Nanobody variants against a 4'-phosphopantetheinyl transferase

A phenylalanine on a loop of the Hyphomicrobiales 4'-phosphopantetheinyl transferase offers a binder both an aromatic ring and a backbone open to hydrogen bonding. The site also includes a tryptophan, aliphatic helix surfaces and several charged residues. All structures and binding effects described here are computed, not measured.

Target sequence: MWERVVEVTAIFPGDTQVYLAQIGPPAPSLAEMSILSIEERTRAGVFELPFLRSRFVWRRVLLRTVIAARLGCRPDEVDLRSSSMGRPFVAGAEVDFSMSHSRDVALITVTSGCGRIGVDVEAVLPIPDQEQIAEVAFTTQERRELRRYDLSSEAFYRIWTCKEACLKAIGTGFQLDPRAVEIGIMDLAAPTVRRAPGSSRLSLMCFEPTNGYTAALALQPEE

Starting nanobody: DVQLVESGGGSVQAGGSLRLSCAASGKTDSIKAFGWFRQAPGKEREGVAAGTTSDDDTYYADSVKGRFTVSLDNAENTVYLQMNSLKPEDTALYYCAAATFMLSTAFNAKLYQYWGQGTQVTVSS

This is the structural model for those sequences.
């Protein structure tokens, strides 16, 4: 199901772990379905296409399994909730997590007692609407740096995943302008956070979780 | 070249329920996210609920959390907003919106490229 763990302890406290999953056949069994909450099973039922339902169920089973191992409980005992701001959390536990997926690839990250974690993953594919999306979501400086890379899909998704990971780690302001987080990609291999709301001290790491994908991990530390 | 048509609005007593529908047509393959916004008279448009076409992430405004549920029927390209325990404060024109990309800032209306004409919801006390 999941194949590797990315160690990030040099940058990220709280014994932060990242799990990579490539979701494919076979479909989940009744045993896997029984791990999910009633709400999650209801959500699974709204997917008409079997492969989308299967991906959703496997992602939720994996999420519960990873969190349960951290808590020392069974996956079905994990009490997943959403905050008033819509950010998911585990009720009654000192863990934080984030999940992202693109196509059949998923990333799940968990951390303990160190702040809020955010992860994002994207398949690096051509973007027909790239400039239109960048006009709405990227700062003037980000767009200028993107043009230095000839509007490459790699550069676009590097900004995108870093920005989204940071936004998830901040975890507030659903109406927040995404340009409130500014990513620098002067060195494409080492993006930086140039600006973020509230002068946050976000930690940011980028990586290629598997061939053809780019990902970012961000941590908003507790103060 | 994506068109969104809302339906299901109407009048209801406080405590009642309504289900809004938003049918998408045209070049819907590029749509990654749907959102529901509302605008009450004399107020700014605000986000209500949002979700993705392929993700389990959903977003709700504090004022509707626990009462409203967004769902998607991918085969019919139709987004639903189930509204329960309605209050007079929910009275507004409700808009469906769609975007070709997704960010966790799901209630920023500028991120949505396509908009419906709106459907009126009136909740009497």

Numbering is sequential along each chain. In the starting design, the initial lead, CDR3 meets target Phe174, Trp160 and Glu164, while CDR2 meets target Arg43 and His101. All mutations are in the binder.

The first variant is Thr105→Tyr + Phe107→Leu + Asn108→Ser + Lys110→Phe. Binder Thr105 rests on target Leu167 and Leu176, Phe107 and Asn108 pair backbones with target Phe174, and Lys110 lies near target Arg179. This variant is predicted to be a far weaker binder than the current lead. It cannot be placed reliably on the target, so the cause is unresolved.

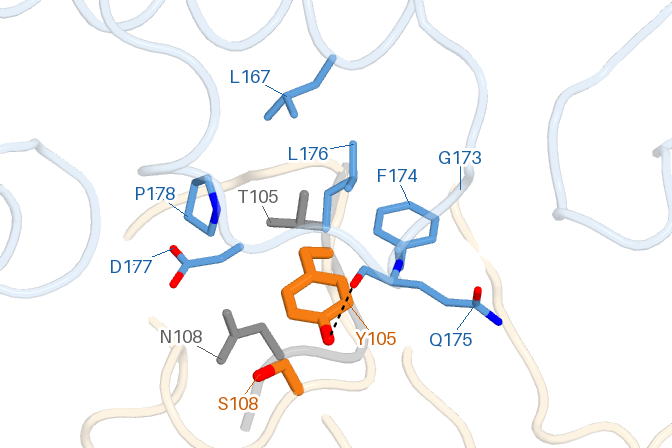
Thr105→Tyr and Asn108→Ser near target Leu167, Phe174 and Leu176, with old side chains gray, new ones orange and target residues blue. Each close-up shows one of several predicted models, with close polar atoms joined by dashes; the description keeps to bonds found in a majority of the models.

Ser54→Arg + Thr100→Ser + Phe107→Arg spans CDR2 and CDR3. Binder Ser54 bonds through its backbone to target His101, Thr100 grazes target Asp129 and Ile133, and Phe107 lies against target Phe174 and Gln175. In the model, the combination appears to compromise binding. No dependable pose emerges to show which mutation is responsible.

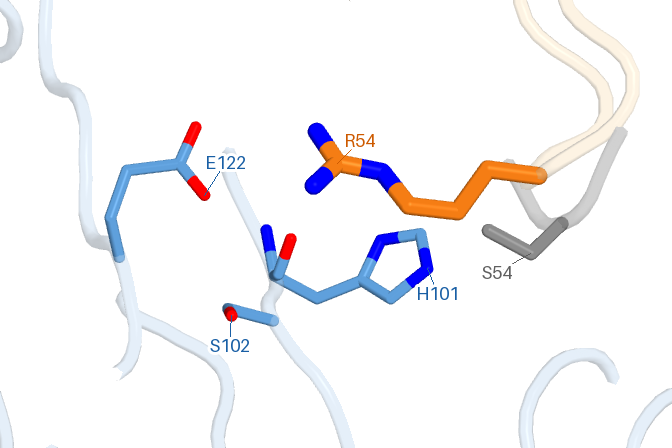
Ser54→Arg beside target His101, Ser102 and Glu122.

Ser104→Lys + Asn108→Leu + Leu111→Tyr alters CDR3 residues that contact, respectively, target Glu164, Phe174, and Val136 with Pro178. When these are introduced into the current lead, predicted binding declines. The placement is too uncertain for contacts to explain why.

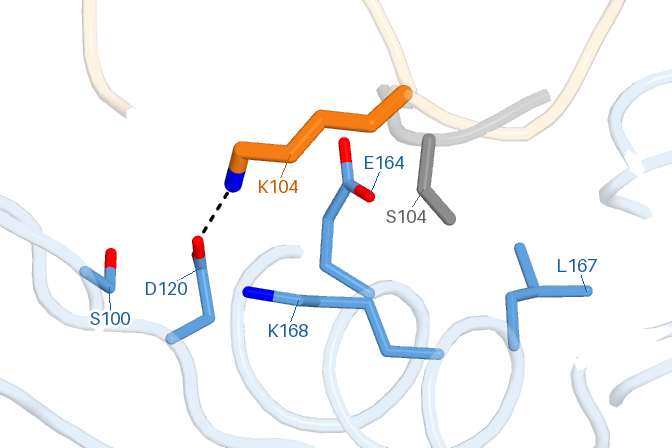
Ser104→Lys among target Asp120, Glu164 and Lys168.

Thr105→Ser + Phe107→Leu shrinks two CDR3 side chains, the first on target Leu167 and Leu176, the second on target Phe174 and Gln175. The pair is computed to be affinity-enhancing, and the variant becomes the current lead. Binder Ser105 hydrogen-bonds to the target Leu176 backbone, Leu107 keeps both pairing and packing with target Phe174, and Asn108 gains a bond to the target Gln175 backbone. Smaller side chains may let the loops fit more closely, though neither mutation is tested alone.

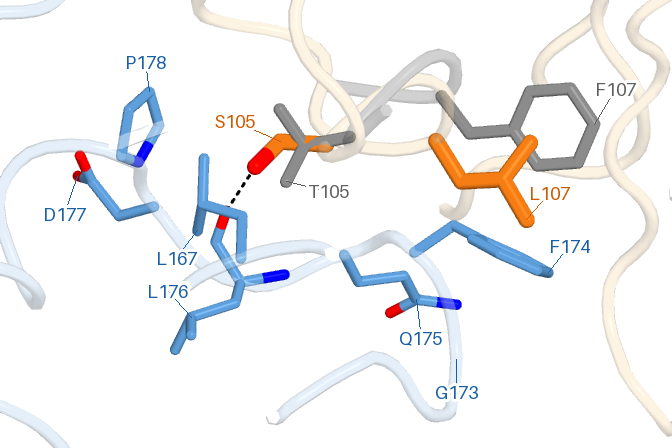
Thr105→Ser and Phe107→Leu along target Phe174, Gln175 and Leu176.

In Tyr59→Leu + Thr100→Ala + Gln113→Leu, the original CDR2 tyrosine touches target Phe174, while the two CDR3 residues have no stable partner. This variant is a stronger predicted binder than the current lead and replaces it. The pose shifts: binder Leu59 stays on target Phe174, Ala100 meets target Ile133 and Trp160, and Leu113 covers target Gln132, Ile133 and Val136. Binder Ser30 reaches target Pro128 and Asp129, while binder Phe101 loses its packing. Nonpolar coverage around target Ile133 plausibly contributes to the gain.

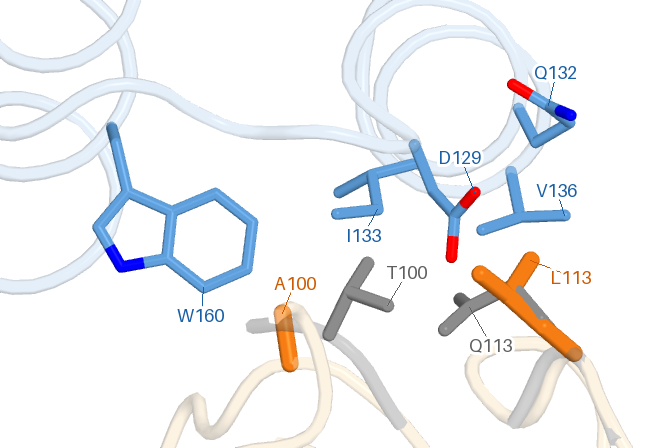
Gln113→Leu and Thr100→Ala near target Gln132, Ile133 and Trp160, with the old binder laid onto the new pose.

Ser104→Asp + Tyr114→Asn replaces CDR3 residues that hydrogen-bond to target Glu164 and Asp129, respectively. Computationally, the pair appears to compromise binding severely. No reliable pose results, but an aspartate facing target Glu164 could be repelled, and asparagine may be too short to reach target Asp129.

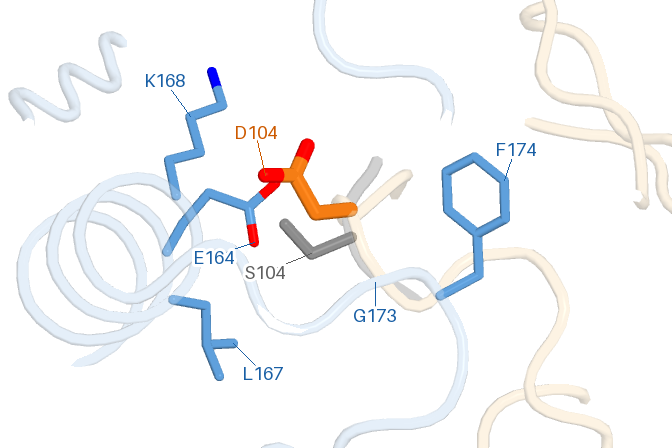
Ser104→Asp near target Glu164, Leu167 and Lys168.

Phe101→Ile + Met102→Arg + Ala106→Arg also lies within CDR3. Binder Phe101 only brushes target Glu122 and Trp160, Met102 sits against target Trp160, Glu164 and Pro178, and Ala106 pairs backbones with target Phe174. When the mutations enter the current lead, modelled binding declines sharply. Binder Ile101 settles among target Ile133, Phe156, Tyr157 and Trp160, and Arg102 forms a salt bridge with target Glu122, but Arg106 loses the backbone pairing. That loss may outweigh the new contacts.

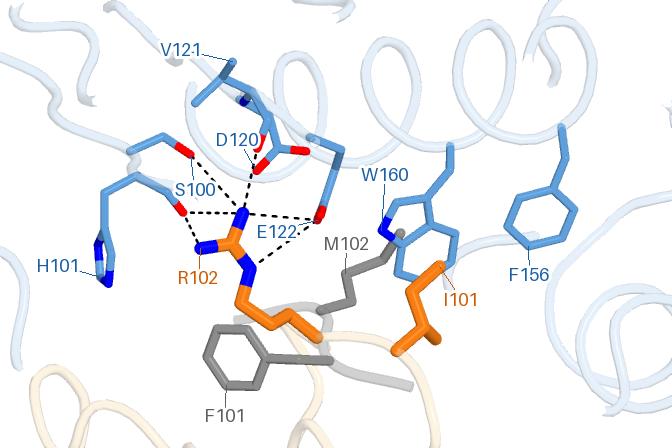
Met102→Arg and Phe101→Ile near target Glu122, Phe156 and Trp160.

Ser54→Asp + Ala99→Val + Phe101→Ile + Met102→Arg repeats two of those mutations. Binder Ser54 now grazes target Leu52, and Ala99 has no lasting contact. This variant is predicted to be a stronger binder and becomes the current lead. Binder Val99 meets target Ile133, Ile101 nestles against target Ile133, Phe156 and Trp160, and Arg102 bonds to the target His101 backbone. Binder Asp54 remains peripheral, while Asp56 gains a salt bridge with target Arg43. The contrast suggests that Arg106 harms the preceding variant, although the two added mutations prevent a clean comparison.

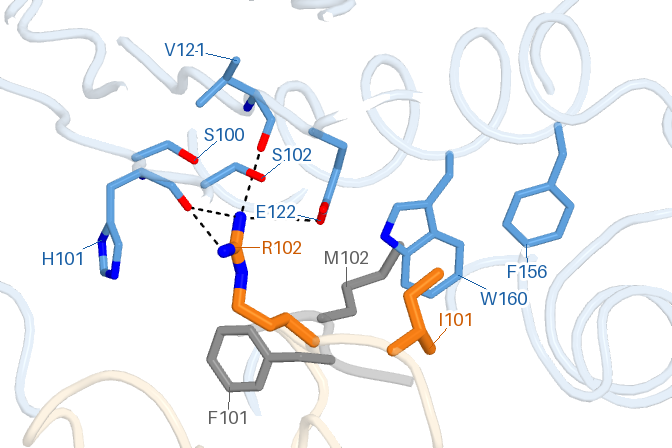
Met102→Arg and Phe101→Ile near target His101, Phe156 and Trp160.

Asp56→Gly + Ser104→Lys + Lys110→Glu changes residues that, respectively, bridge to target Arg43, bond to target Glu164 and skim target Val136. In the prediction, the set appears to compromise binding. Binder Lys104 and Glu110 form salt bridges with target Asp120 and Arg179, but Glu110 also approaches the like charge of target Asp177. The new bridges seemingly fail to repay the lost side-chain bonds to target Arg43 and Glu164.

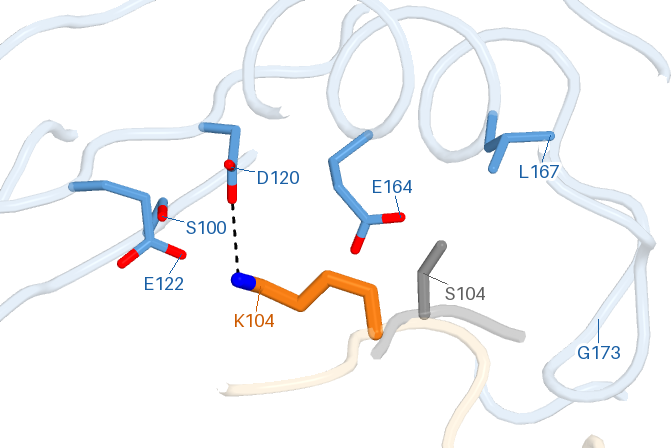
Ser104→Lys beside target Asp120, Glu122 and Glu164.

In Ser105→Gly + Asn108→Leu + Lys110→Leu, the original serine bonds to the target Leu176 backbone, the asparagine brushes the same loop, and the lysine skims target Val136. The set is computed to be strongly affinity-reducing. Binder Leu110 gains packing on target Leu176, Asp177 and Pro178, but Gly105 loses steady contact, Leu108 makes little, and Ala106 and Leu107 both stop pairing with target Phe174. Glycine's flexibility and the loss of polar side chains may unsettle this stretch.

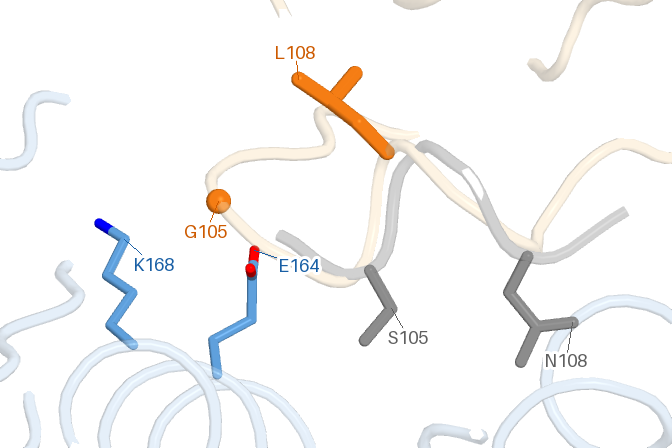
Ser105→Gly and Asn108→Leu with target Glu164 and Lys168, the old binder laid onto the new pose.

Ile101→Leu + Ser104→Ala + Ala106→Leu + Leu113→Ile alters residues that contact target Trp160, Glu164, Phe174 and Gln132, respectively. When they are introduced, predicted binding falls steeply. Binder Leu101 and Ile113 keep their partners, but Ala104 lacks the hydroxyl that bonds to target Glu164, and neither Leu106 nor Leu107 pairs with target Phe174. The lost hydrogen bonds are the likelier cause, again casting suspicion on bulk at binder position 106.

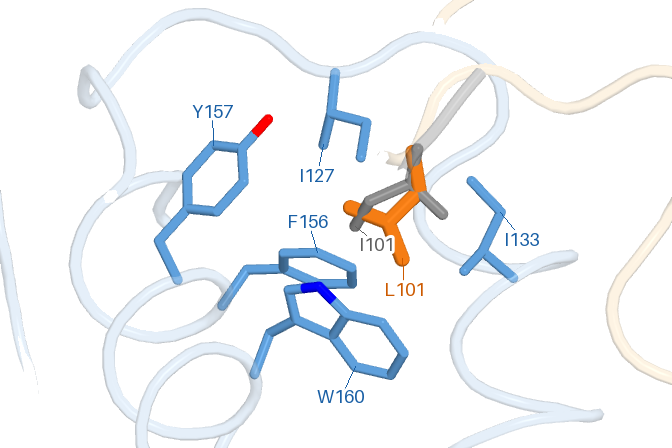
Ile101→Leu among target Ile133, Phe156 and Trp160.

Asp54→Leu + Leu113→Thr replaces an aspartate loosely adjoining target Leu52, Arg59 and His101, and a leucine resting on target Asp129 and Gln132. In the model, the pair appears to compromise binding greatly. Binder Leu54 stays marginal, Thr113 moves to target Ile133, and Asp56 trades target Arg43 for Arg59. Framework bonds to target Ser84 and Glu48 vanish, suggesting a disturbance well beyond the mutated positions.

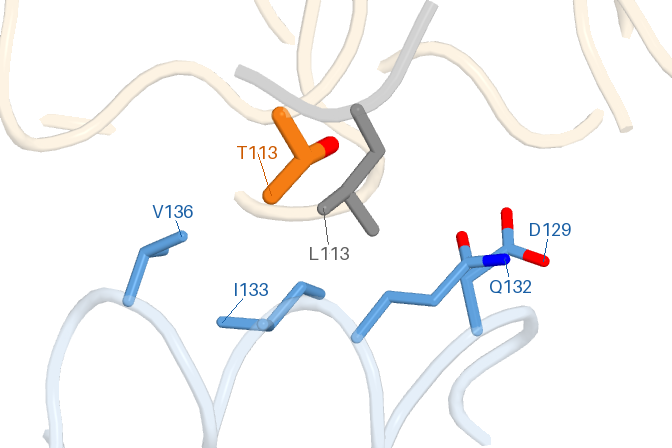
Leu113→Thr near target Asp129, Gln132 and Ile133.

Leu107→Ile + Lys110→Asp changes a backbone partner of target Phe174 and a residue skimming target Val136. The pair is predicted to be affinity-reducing. Binder Ile107 keeps its pairing and Asp110 makes only glancing contacts, but Ser105 and Ala106 lose their bonds to the target loop. Isoleucine's branching near the backbone may strain its neighbors, although the charge reversal could also matter.

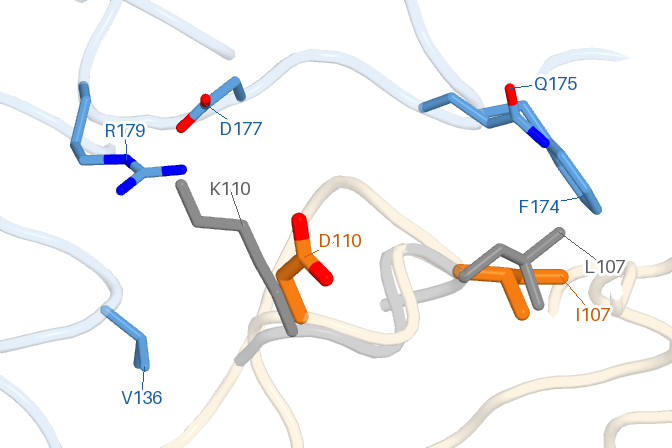
Leu107→Ile and Lys110→Asp near target Val136, Phe174 and Arg179.

Asp57→Asn + Ile101→Pro alters a CDR2 residue grazing target Arg43 and the isoleucine on target Ile133, Phe156 and Trp160. This variant is expected to be a far weaker binder than the current lead. Binder Asn57 has no stable partner, Pro101 misses target Phe156, and Leu107 stops pairing with target Phe174. Proline may both underfill the pocket and distort CDR3.

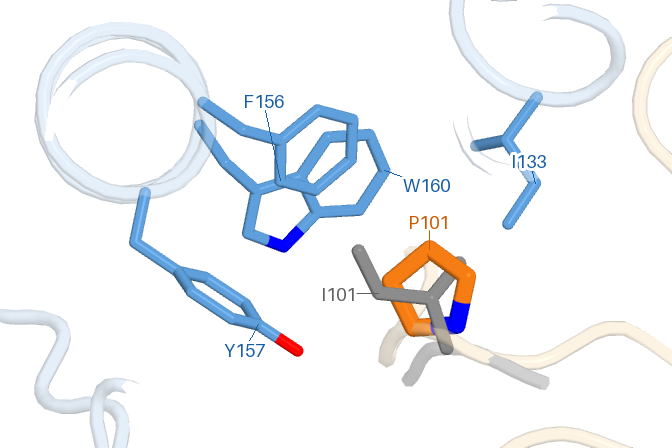
Ile101→Pro among target Ile133, Phe156 and Trp160.

The best design overall carries Ser54→Asp + Tyr59→Leu + Ala99→Val + Thr100→Ala + Phe101→Ile + Met102→Arg + Thr105→Ser + Phe107→Leu + Gln113→Leu. It is predicted to bind far better than the starting nanobody, with a confidently modelled interface.

Final sequence: DVQLVESGGGSVQAGGSLRLSCAASGKTDSIKAFGWFRQAPGKEREGVAAGTTDDDDTLYADSVKGRFTVSLDNAENTVYLQMNSLKPEDTALYYCAAVAIRLSSALNAKLYLYWGQGTQVTVSS

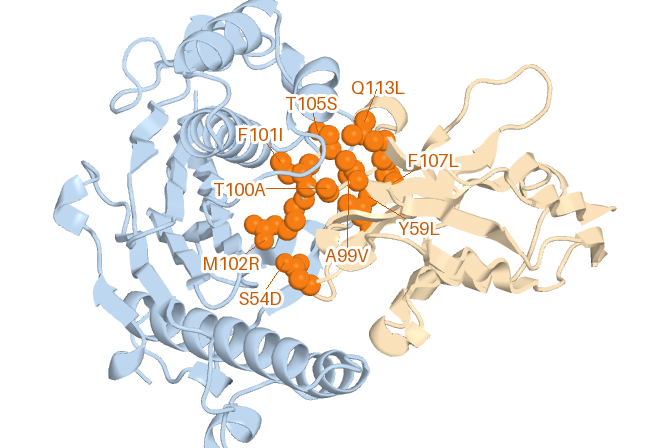
The final complex, with the target pale blue, the binder pale orange and side chains that differ from the start as orange spheres.

Because mutations come in groups, preferences at single positions remain inferences. The predictions favor a CDR3 that pairs its backbone with target Phe174, through a small Ala106 and a leucine at 107. They favor short hydroxyl side chains at binder 104 and 105, bonding to target Glu164 and the Leu176 backbone. They also favor aliphatic residues at binder 99, 101, 103, 111 and 113 over the surface around target Ile133 and Trp160. Polar support comes from binder Asp56, Arg102 and Tyr114, which meet target Arg43, His101 and Asp129, respectively.

The predictions disfavor variants with bulk at binder 106, either charge at 104, glycine or tyrosine at 105, or proline at 101. New salt bridges or packing do not rescue any variant here that gives up the backbone bond from binder 106 or 107 to target Phe174.